The target was an HTH LytTR-type domain-containing protein from Nostocales, possibly a single domain of it.

Target sequence: MYTDVRSQSFFNRISNLVLKFYDHGEYVRVCSLEGIEDNLPIVSRYELDNGLKRLTKDYGFIHIQEEHYYLNINLVKSIRRGTNIDGKPVCYAQPRFYVKGVKLEELELPIKYFPLIQKALHIKR

Starting minibinder sequence: SRRQLERKLRQLQNDLRFYRRARRMVKTPAWAELLAARGPDAQQRAIRRVEEEIAATEAKIARVRRKLAQ

Folding the sequences together gives this model.
């Protein structure tokens, strides 16, 4: 999916369909609610960077810096605190939708994102 | 817990399958052509990035498997 990140309809479409994406420098990994994962080459670094700023500022994406991806809070159902496999405190975000009747796996996030996401979920209710 | 480890392993195995598929895709002429707009090195940078992700994912899988064997 090559994006014209200047388009309003593009941002609305991304906000409704894409759960998260990874910026791998020369390509992105896109993870949709439909369970489809795809690779897209980054044709313009400048346009993608501007679009990422727009997504985080105006379209409900949060940059999860430690994991190198952007998470769409509009598609998160709930968040809970917990511990990871190393015994460290983390939070777990549950995606809002299921693919083919299968519940999508919770996303493990650094604990510092818990207050931000919890607040965002209360506002969007 | 064992359930957490099994879930993590499943997630990592999916990531590995994805990045192995990505490795094949970034080597295709179609991707090379699209990446050429970013300079003569872009395809090779993408290949290196994918190989790094594969190696990192394989290392994480090995660690989880060691924990499951305990």
């Amino acid at each position: 999916m090559y994006t014209d990140v200047r388009s309003q309809s593009f941002f609305n479409r991304i906000s409704n369909l894409v759960l998260k994406f990874y910026d791998h420098g020369e390509y992105v990994r896109v993870c949709s609610l439909e369970g489809i994962e795809d690779n897209l080459p980054i044709v313009s670094r400048y346009e993608l960077d501007n679009g990422l700023k727009r997504l985080t500022k105006d379209y409900g994406f949060i940059h999860i810096q430690e994991e190198h991806y952007y998470l769409n809070i509009n598609l998160v159902k709930s968040i809970r605190r917990g511990t990871n496999i190393d015994g460290k405190p983390v939070c777990y975000a549950q995606p809002r939708f299921y693919v083919k009747g299968v519940k999508l796996e919770e996303l493990e996030l650094p604990i510092k994102y818990f207050p931000l996401i919890q607040k965002a979920l209360h506002i969007k209710r | 817990s064992r359930r957490q480890l099994e879930r993590k392993l499943r997630q990592l195995q999916n990531d590995l399958r994805f990045y192995r598929r990505a490795r094949r895709m970034v080597k295709t002429p179609a991707w090379a052509e699209l990446l050429a707009a970013r300079g003569p090195d872009a395809q090779q940078r993408a290949i290196r990035r994918v190989e790094e992700e594969i190696a990192a994912t394989e290392a994480k899988i090995a660690r989880v498997r060691r924990k499951l064997a305990q």

All structures and outcomes here were computed rather than measured, so any statement about binding is a prediction based on how a modeled interface scored.

## Variant 1: Arg7 and Lys67

The binder received methionine in place of Arg7 and glutamine in place of Lys67. Arg7, in helix 1, had rested against the target's Glu105, and Lys67, in helix 3, had formed a salt bridge with the target's Asp86. The variant scored below the parent sequence and could not be placed reliably on the target. Losing positive charge beside these acidic loop residues may have been the cause, though either substitution could have been responsible.

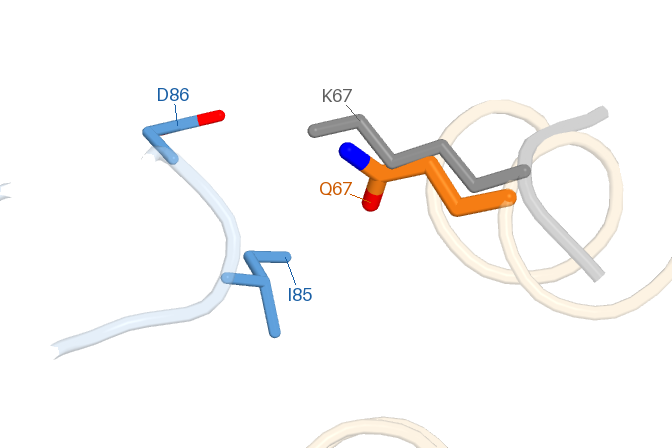
Glutamine in place of Lys67 near the target's Ile85 and Asp86, with the old side chain gray, the new one orange and target residues blue. Only one of the repeated predictions is pictured each time, with dashes for its possible hydrogen bonds; some don't hold up in repeat predictions, and the text doesn't count them.

## Variant 2: Met25

Glutamate went in place of Met25, a helix 1 residue that had only grazed the target's Asp38 and Asn39. This scored far above the parent sequence and was carried forward. Glu25 hydrogen-bonded to Asn39, and the binder's Leu34 gained packing against the target's Val43. A carboxylate probably suited the Asn39 amide better than a loosely placed hydrophobic chain had.

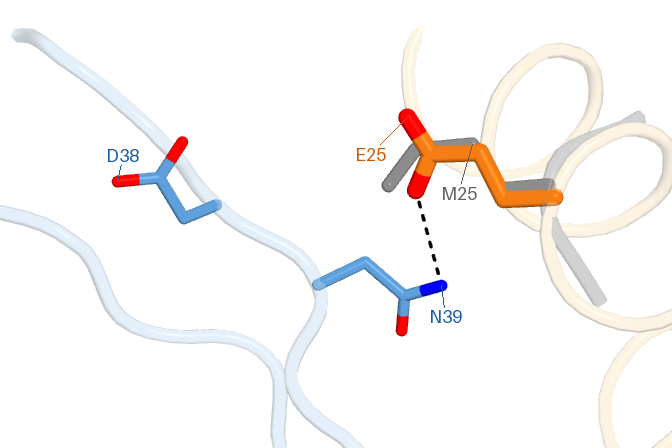
Glutamate in place of Met25, with the target's Asp38 and Asn39.

## Variant 3: Val26 and Arg63

This variant had alanine in place of Val26, which had brushed the target's Asn39, and glutamate in place of Arg63, a helix 3 salt-bridge partner of the target's Asp86. It fell far below the parent sequence. Neither new residue held a steady contact, and the binder's Arg38 lost its hydrogen bond to the target's Gly25 backbone. Reversing the charge beside Asp86 was a plausible cause, but it was not tested alone.

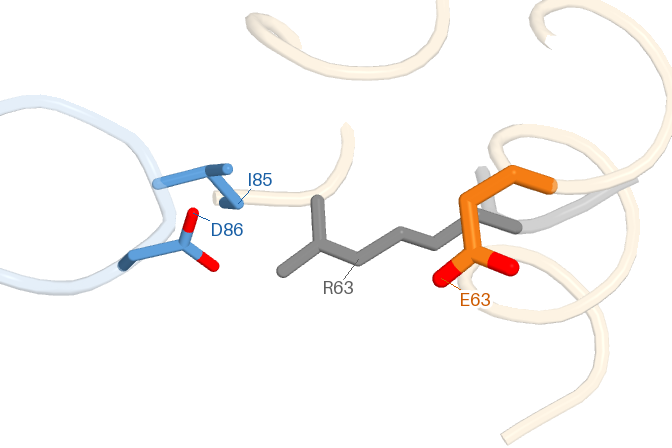
Glutamate in place of Arg63, with the target's Ile85 and Asp86.

## Variant 4: Asn14

Histidine was put in place of Asn14, in helix 1, which had made only marginal contact with the target's Arg29 and Glu37. The result scored above the parent sequence and replaced it. His14 formed a hydrogen bond with Glu37, suggesting that the larger ring carried a donor close enough to that carboxylate.

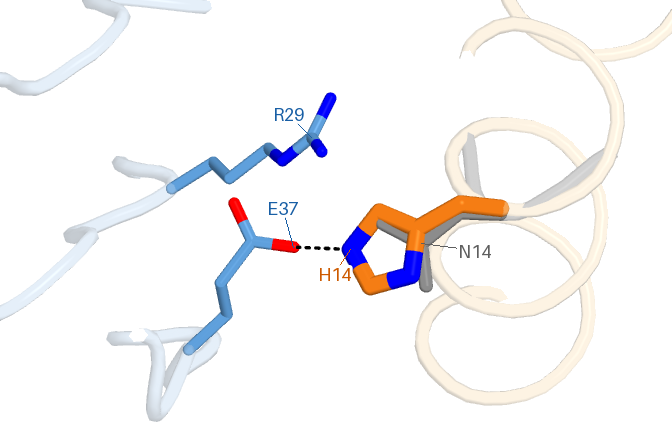
Histidine in place of Asn14, with the target's Arg29 and Glu37.

## Variant 5: Gln4 and Arg7

Helix 1 received glycine in place of Gln4 and asparagine in place of Arg7. Gln4 had hydrogen-bonded to the target's Tyr92 and Thr83 backbone, while Arg7 by now hardly reached the target's Glu105. The pair scored below the parent sequence. Neither new residue kept a steady contact, although the binder's Arg21 gained a hydrogen bond to the target's Glu37 backbone. Glycine, which has no side chain to bond with and tends to loosen helices, was the likelier culprit.

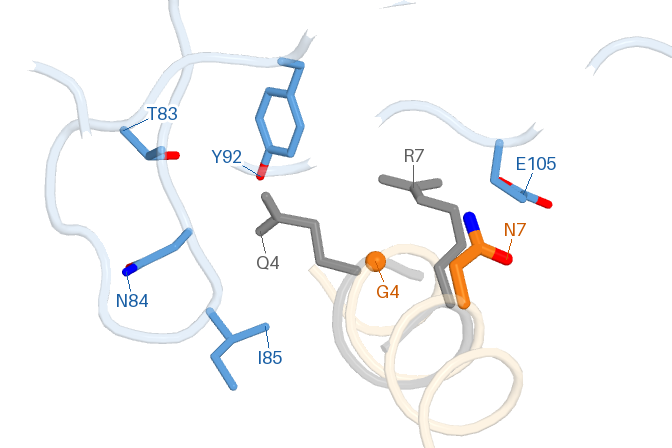
Glycine in place of Gln4 and asparagine in place of Arg7, with the target's Thr83, Asn84, Ile85, Tyr92 and Glu105.

## Variant 6: Asp15 and Phe18

Here helix 1 carried glutamate in place of Asp15 and isoleucine in place of Phe18. Asp15 had formed a salt bridge with the target's Arg29, and Phe18 had lain across the target's Arg29, Glu37, Asp38 and Asn39. The variant came in below the parent sequence. Glu15 kept the bridge, but Ile18 packed against only Arg29 and Glu37, and the binder's Tyr19 lost its hold on Arg29. Despite contacts gained elsewhere, a branched side chain may have covered these strands less well than a flat ring.

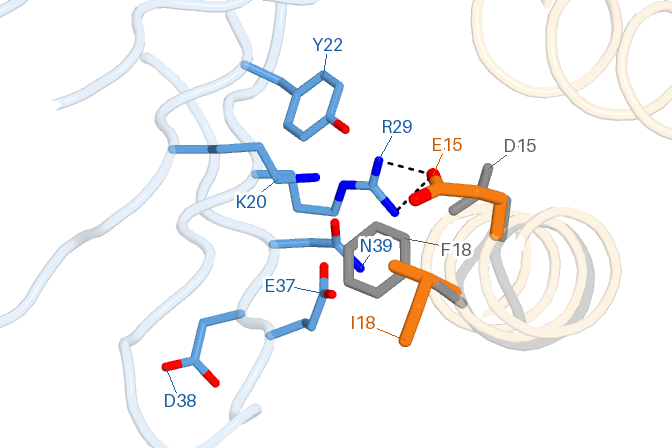
Isoleucine in place of Phe18 and glutamate in place of Asp15, with the target's Lys20, Tyr22, Arg29, Glu37, Asp38 and Asn39.

## Variant 7: Phe18 and Val50

Arginine in place of Phe18, the ring spanning the target's Arg29 and Glu37 to Asn39, was combined with glutamate in place of Val50, which had packed from helix 3 against the target's Tyr27. This scored far below the parent sequence, and no dependable binding pose emerged. Both substitutions put charge where nonpolar side chains had packed, and Arg18 might also have repelled Arg29.

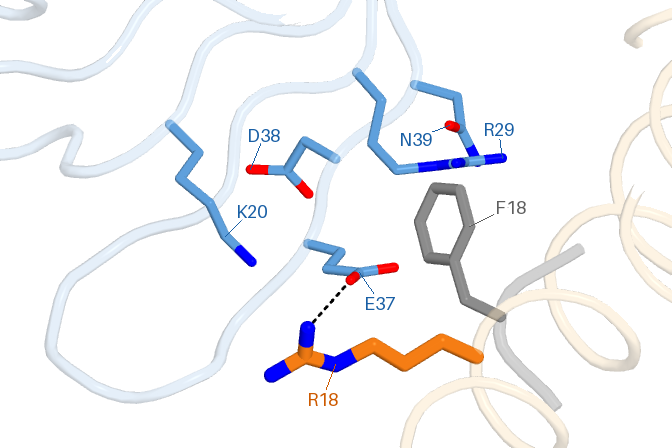
Arginine in place of Phe18, with the target's Lys20, Arg29, Glu37, Asp38 and Asn39.

## Variant 8: Arg10 and Phe18

The binder took glutamate in place of Arg10, which had formed a salt bridge with the target's Glu105, and leucine in place of Phe18, which had covered the target's Arg29 and Glu37 to Asn39. The score dropped far below that of the parent sequence. Glu10 made no steady contact. Leu18 gained a backbone hydrogen bond to Asn39 but packed against only Arg29 and Glu37, and the binder's Tyr19 again let go of Arg29. Charge reversal and the missing ring may both have contributed.

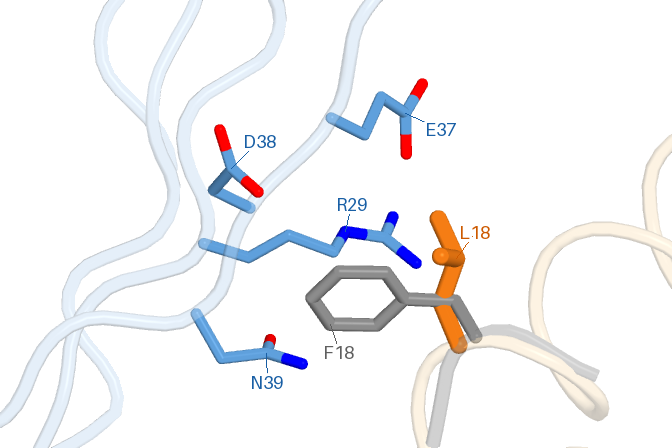
Leucine in place of Phe18, with the target's Arg29, Glu37, Asp38 and Asn39.

## Variant 9: Ala22

Asparagine was tried in place of Ala22, in helix 1, whose methyl group had sat against the target's Asn39. It scored far below the parent sequence. Asn22 kept that packing and added a hydrogen bond to Asn39, so the contacts did not explain the decline. Crowding, or asparagine's weaker preference for helices, may have mattered.

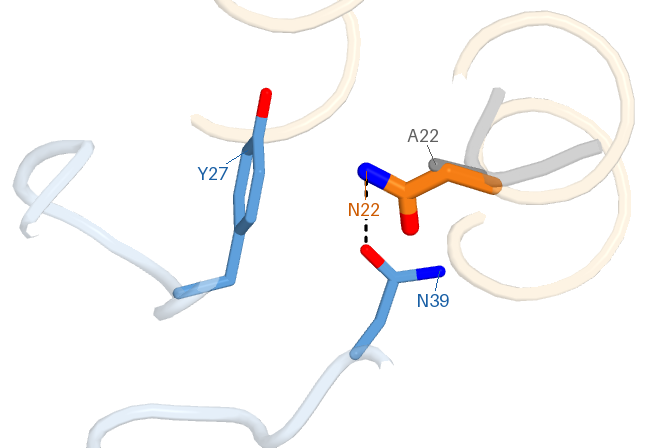
Asparagine in place of Ala22, with the target's Tyr27 and Asn39.

## Variant 10: Glu25

Glutamine went in place of Glu25, which had hydrogen-bonded to the target's Asn39. The variant landed far below the parent sequence. Yet Gln25 bonded to both Asp38 and Asn39 of the target, so no lost contact accounted for this. Since neutral methionine had also scored far below glutamate here, the negative charge itself probably mattered.

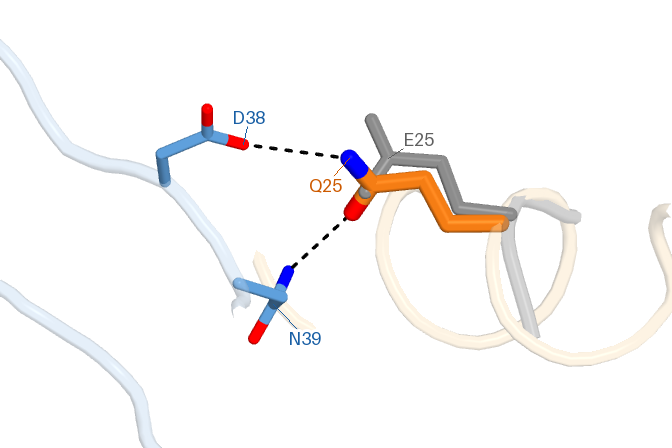
Glutamine in place of Glu25, with the target's Asp38 and Asn39.

## Variant 11: Leu34

Helix 2 received isoleucine in place of Leu34, which had packed against the target's Pro41. This scored below the parent sequence. Ile34 still met Pro41, and contacts were gained elsewhere, leaving the result unexplained. Branching close to the backbone may have fitted the helix less well.

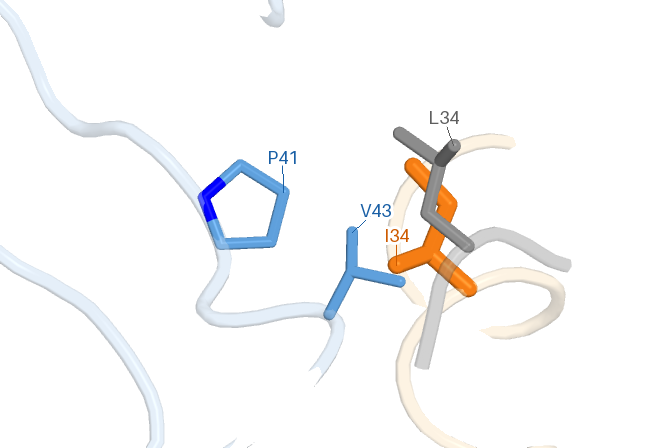
Isoleucine in place of Leu34, with the target's Pro41 and Val43.

## Variant 12: Arg10 and Arg49

This variant paired glutamate in place of Arg10, the salt-bridge partner of the target's Glu105, with tyrosine in place of Arg49, which had hydrogen-bonded from helix 3 to the target's His24 backbone. It finished far below the parent sequence, without a trustworthy pose. Glu10 had now appeared in both this and variant 8, consistent with repulsion by Glu105, but it was never isolated, and a stiff tyrosine might also have fitted poorly beside the His24 loop.

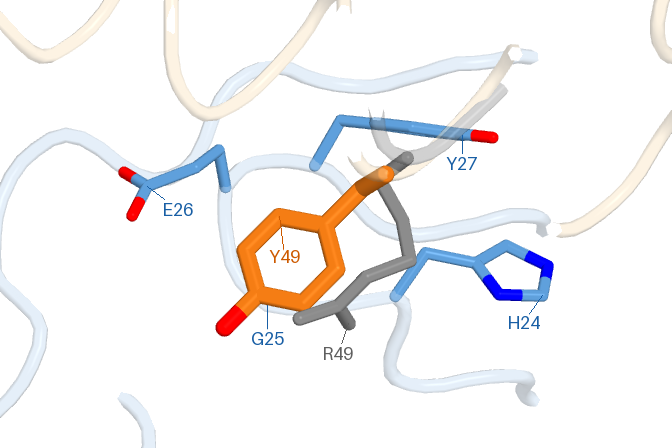
Tyrosine in place of Arg49, with the target's His24, Gly25, Glu26 and Tyr27.

## Variant 13: Trp31 and Lys67

Threonine in place of Trp31 came with glycine in place of Lys67. Trp31, in helix 2, had packed against the target's Tyr27, Asn39, Leu40 and Pro41, and Lys67 had paired with the target's Asp86. Together they scored far below the parent sequence. Neither replacement held a steady contact, and the binder's Gln4, Glu25 and Leu34 also lost interactions, although its Lys8 found the target's Glu108. Threonine was probably too small to cover this largely hydrophobic patch, and the lost salt bridge may have added to the cost.

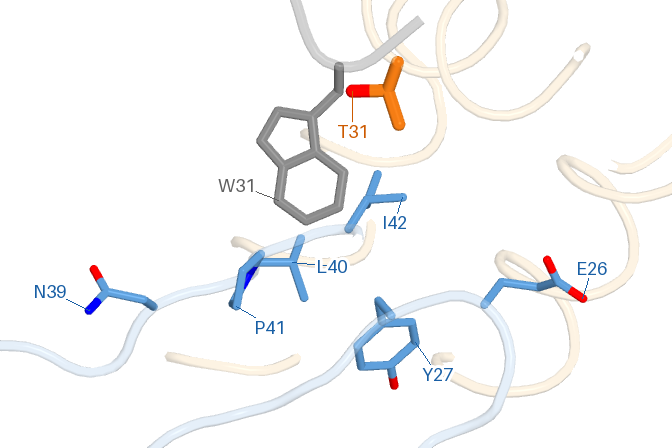
Threonine in place of Trp31, with the target's Glu26, Tyr27, Asn39, Leu40, Pro41 and Ile42.

## Variant 14: Ala37 and Val50

The binder gained proline in place of Ala37, a helix 2 residue that had skimmed the target's Val43, and alanine in place of Val50, which had packed against the target's Tyr27. The combination scored above the parent sequence and was carried forward. Both new residues kept the old contacts. Elsewhere, the binder's His14 packed against the target's Glu37, Arg21 bonded to that residue's backbone, Leu35 shifted from the target's Pro41 to Glu26, and Ala22 left the target's Asn39. The helices may have settled differently, but neither substitution could be credited alone.

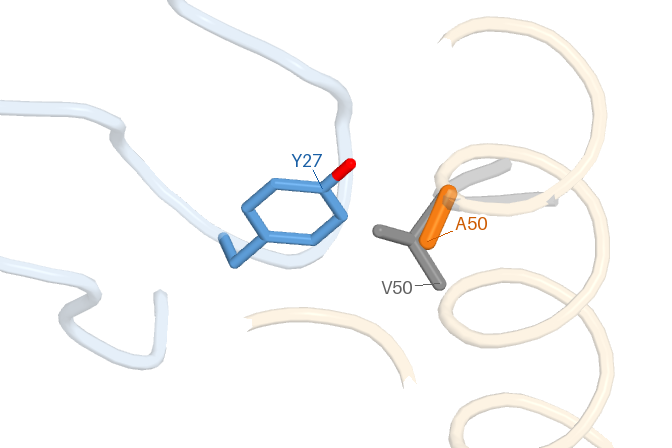
Alanine in place of Val50, with the target's Tyr27.

## Variant 15: Trp31

Phenylalanine was put in place of Trp31, which had covered the target's Tyr27, Asn39, Leu40 and Pro41. It scored about level with the parent sequence, which was retained. Phe31 reached the same residues, and the binder's Leu35 regained Pro41. A smaller aromatic ring apparently sufficed for this patch.

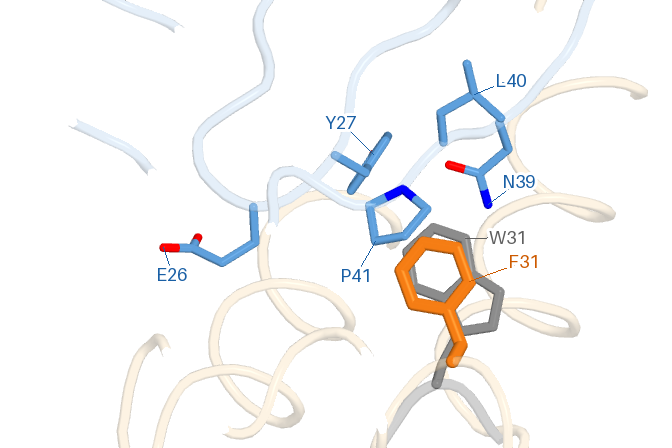
Phenylalanine in place of Trp31, with the target's Glu26, Tyr27, Asn39, Leu40 and Pro41.

## Variant 16: Asp15

Glutamine went in place of Asp15, which had formed a salt bridge with the target's Arg29. The score was far below that of the parent sequence. Gln15 hydrogen-bonded to Arg29 and packed against it, while the binder's His14 and Ala50 lost packing. A neutral amide was probably a poor substitute for an opposite charge.

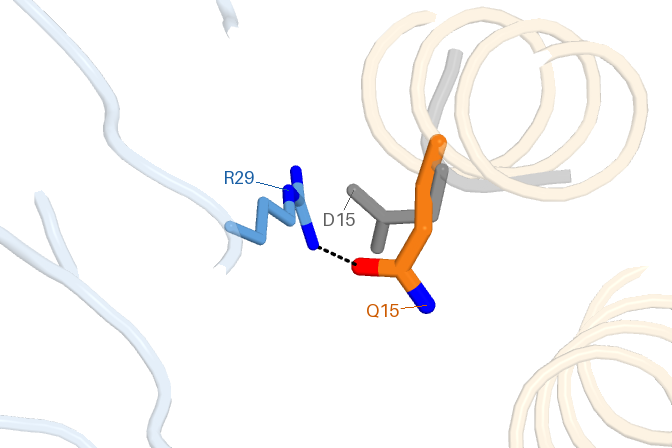
Glutamine in place of Asp15, with the target's Arg29.

## Variant 17: Glu53

Helix 3 received tyrosine in place of Glu53, which had rested against the target's His24. This variant scored far below the parent sequence. Tyr53 kept the packing and added a hydrogen bond to His24, but the binder's Arg49 lost its own bond there. The bulky ring may have displaced Arg49, although the mixed changes elsewhere left the cause uncertain.

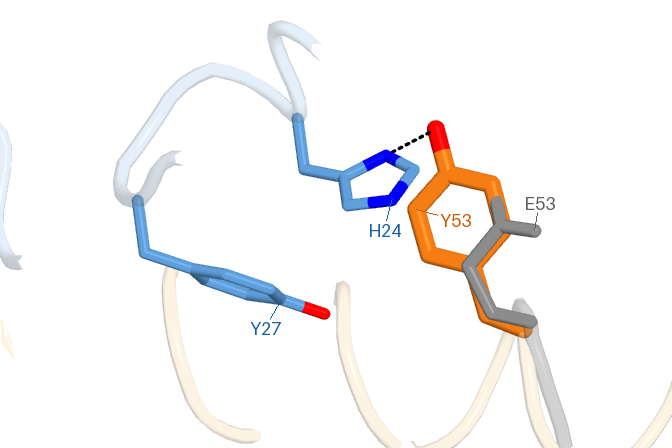
Tyrosine in place of Glu53, with the target's His24 and Tyr27.

## The final design

Variant 14 was the best overall, carrying histidine in place of Asn14, glutamate in place of Met25, proline in place of Ala37 and alanine in place of Val50. It scored far above the starting design, with a confidently predicted interface.

Final sequence: SRRQLERKLRQLQHDLRFYRRARREVKTPAWAELLAPRGPDAQQRAIRRAEEEIAATEAKIARVRRKLAQ

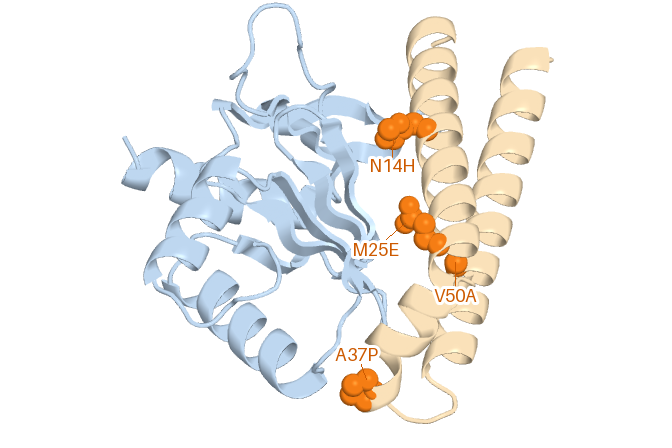
The whole final complex, with the target pale blue, the binder pale orange and side chains that differ from the start as orange spheres.

## What the predictions favored

The clearest preferences, from single substitutions, lay along helix 1. The predictions favored binder His14 beside the target's Glu37, an acidic Asp15 against Arg29, a small Ala22 and an acidic Glu25 near Asn39. In helix 2, they favored leucine over isoleucine at position 34, against the target's Pro41, and accepted either tryptophan or phenylalanine at position 31, over the target's Tyr27 and Asn39 to Pro41. In helix 3, glutamate was preferred to tyrosine at position 53.

Paired substitutions gave weaker support for the binder's Phe18 across the target's strands, Gln4 at Thr83 and Tyr92, Arg49 at His24, and a small nonpolar residue at position 50 against Tyr27, with alanine there tested only alongside Pro37. They also pointed to positive charge facing the target's acidic loops, with Arg10 at Glu105 and Arg63 and Lys67 at Asp86.

The changes to avoid, by these predictions, were neutralizing or reversing those charges, removing the aromatic rings at binder positions 18 and 31, and enlarging Ala22. An extra hydrogen bond was no guarantee of better predicted binding, since the binder's Asn22, Gln25 and Tyr53 each added one and still scored far below the parent sequence.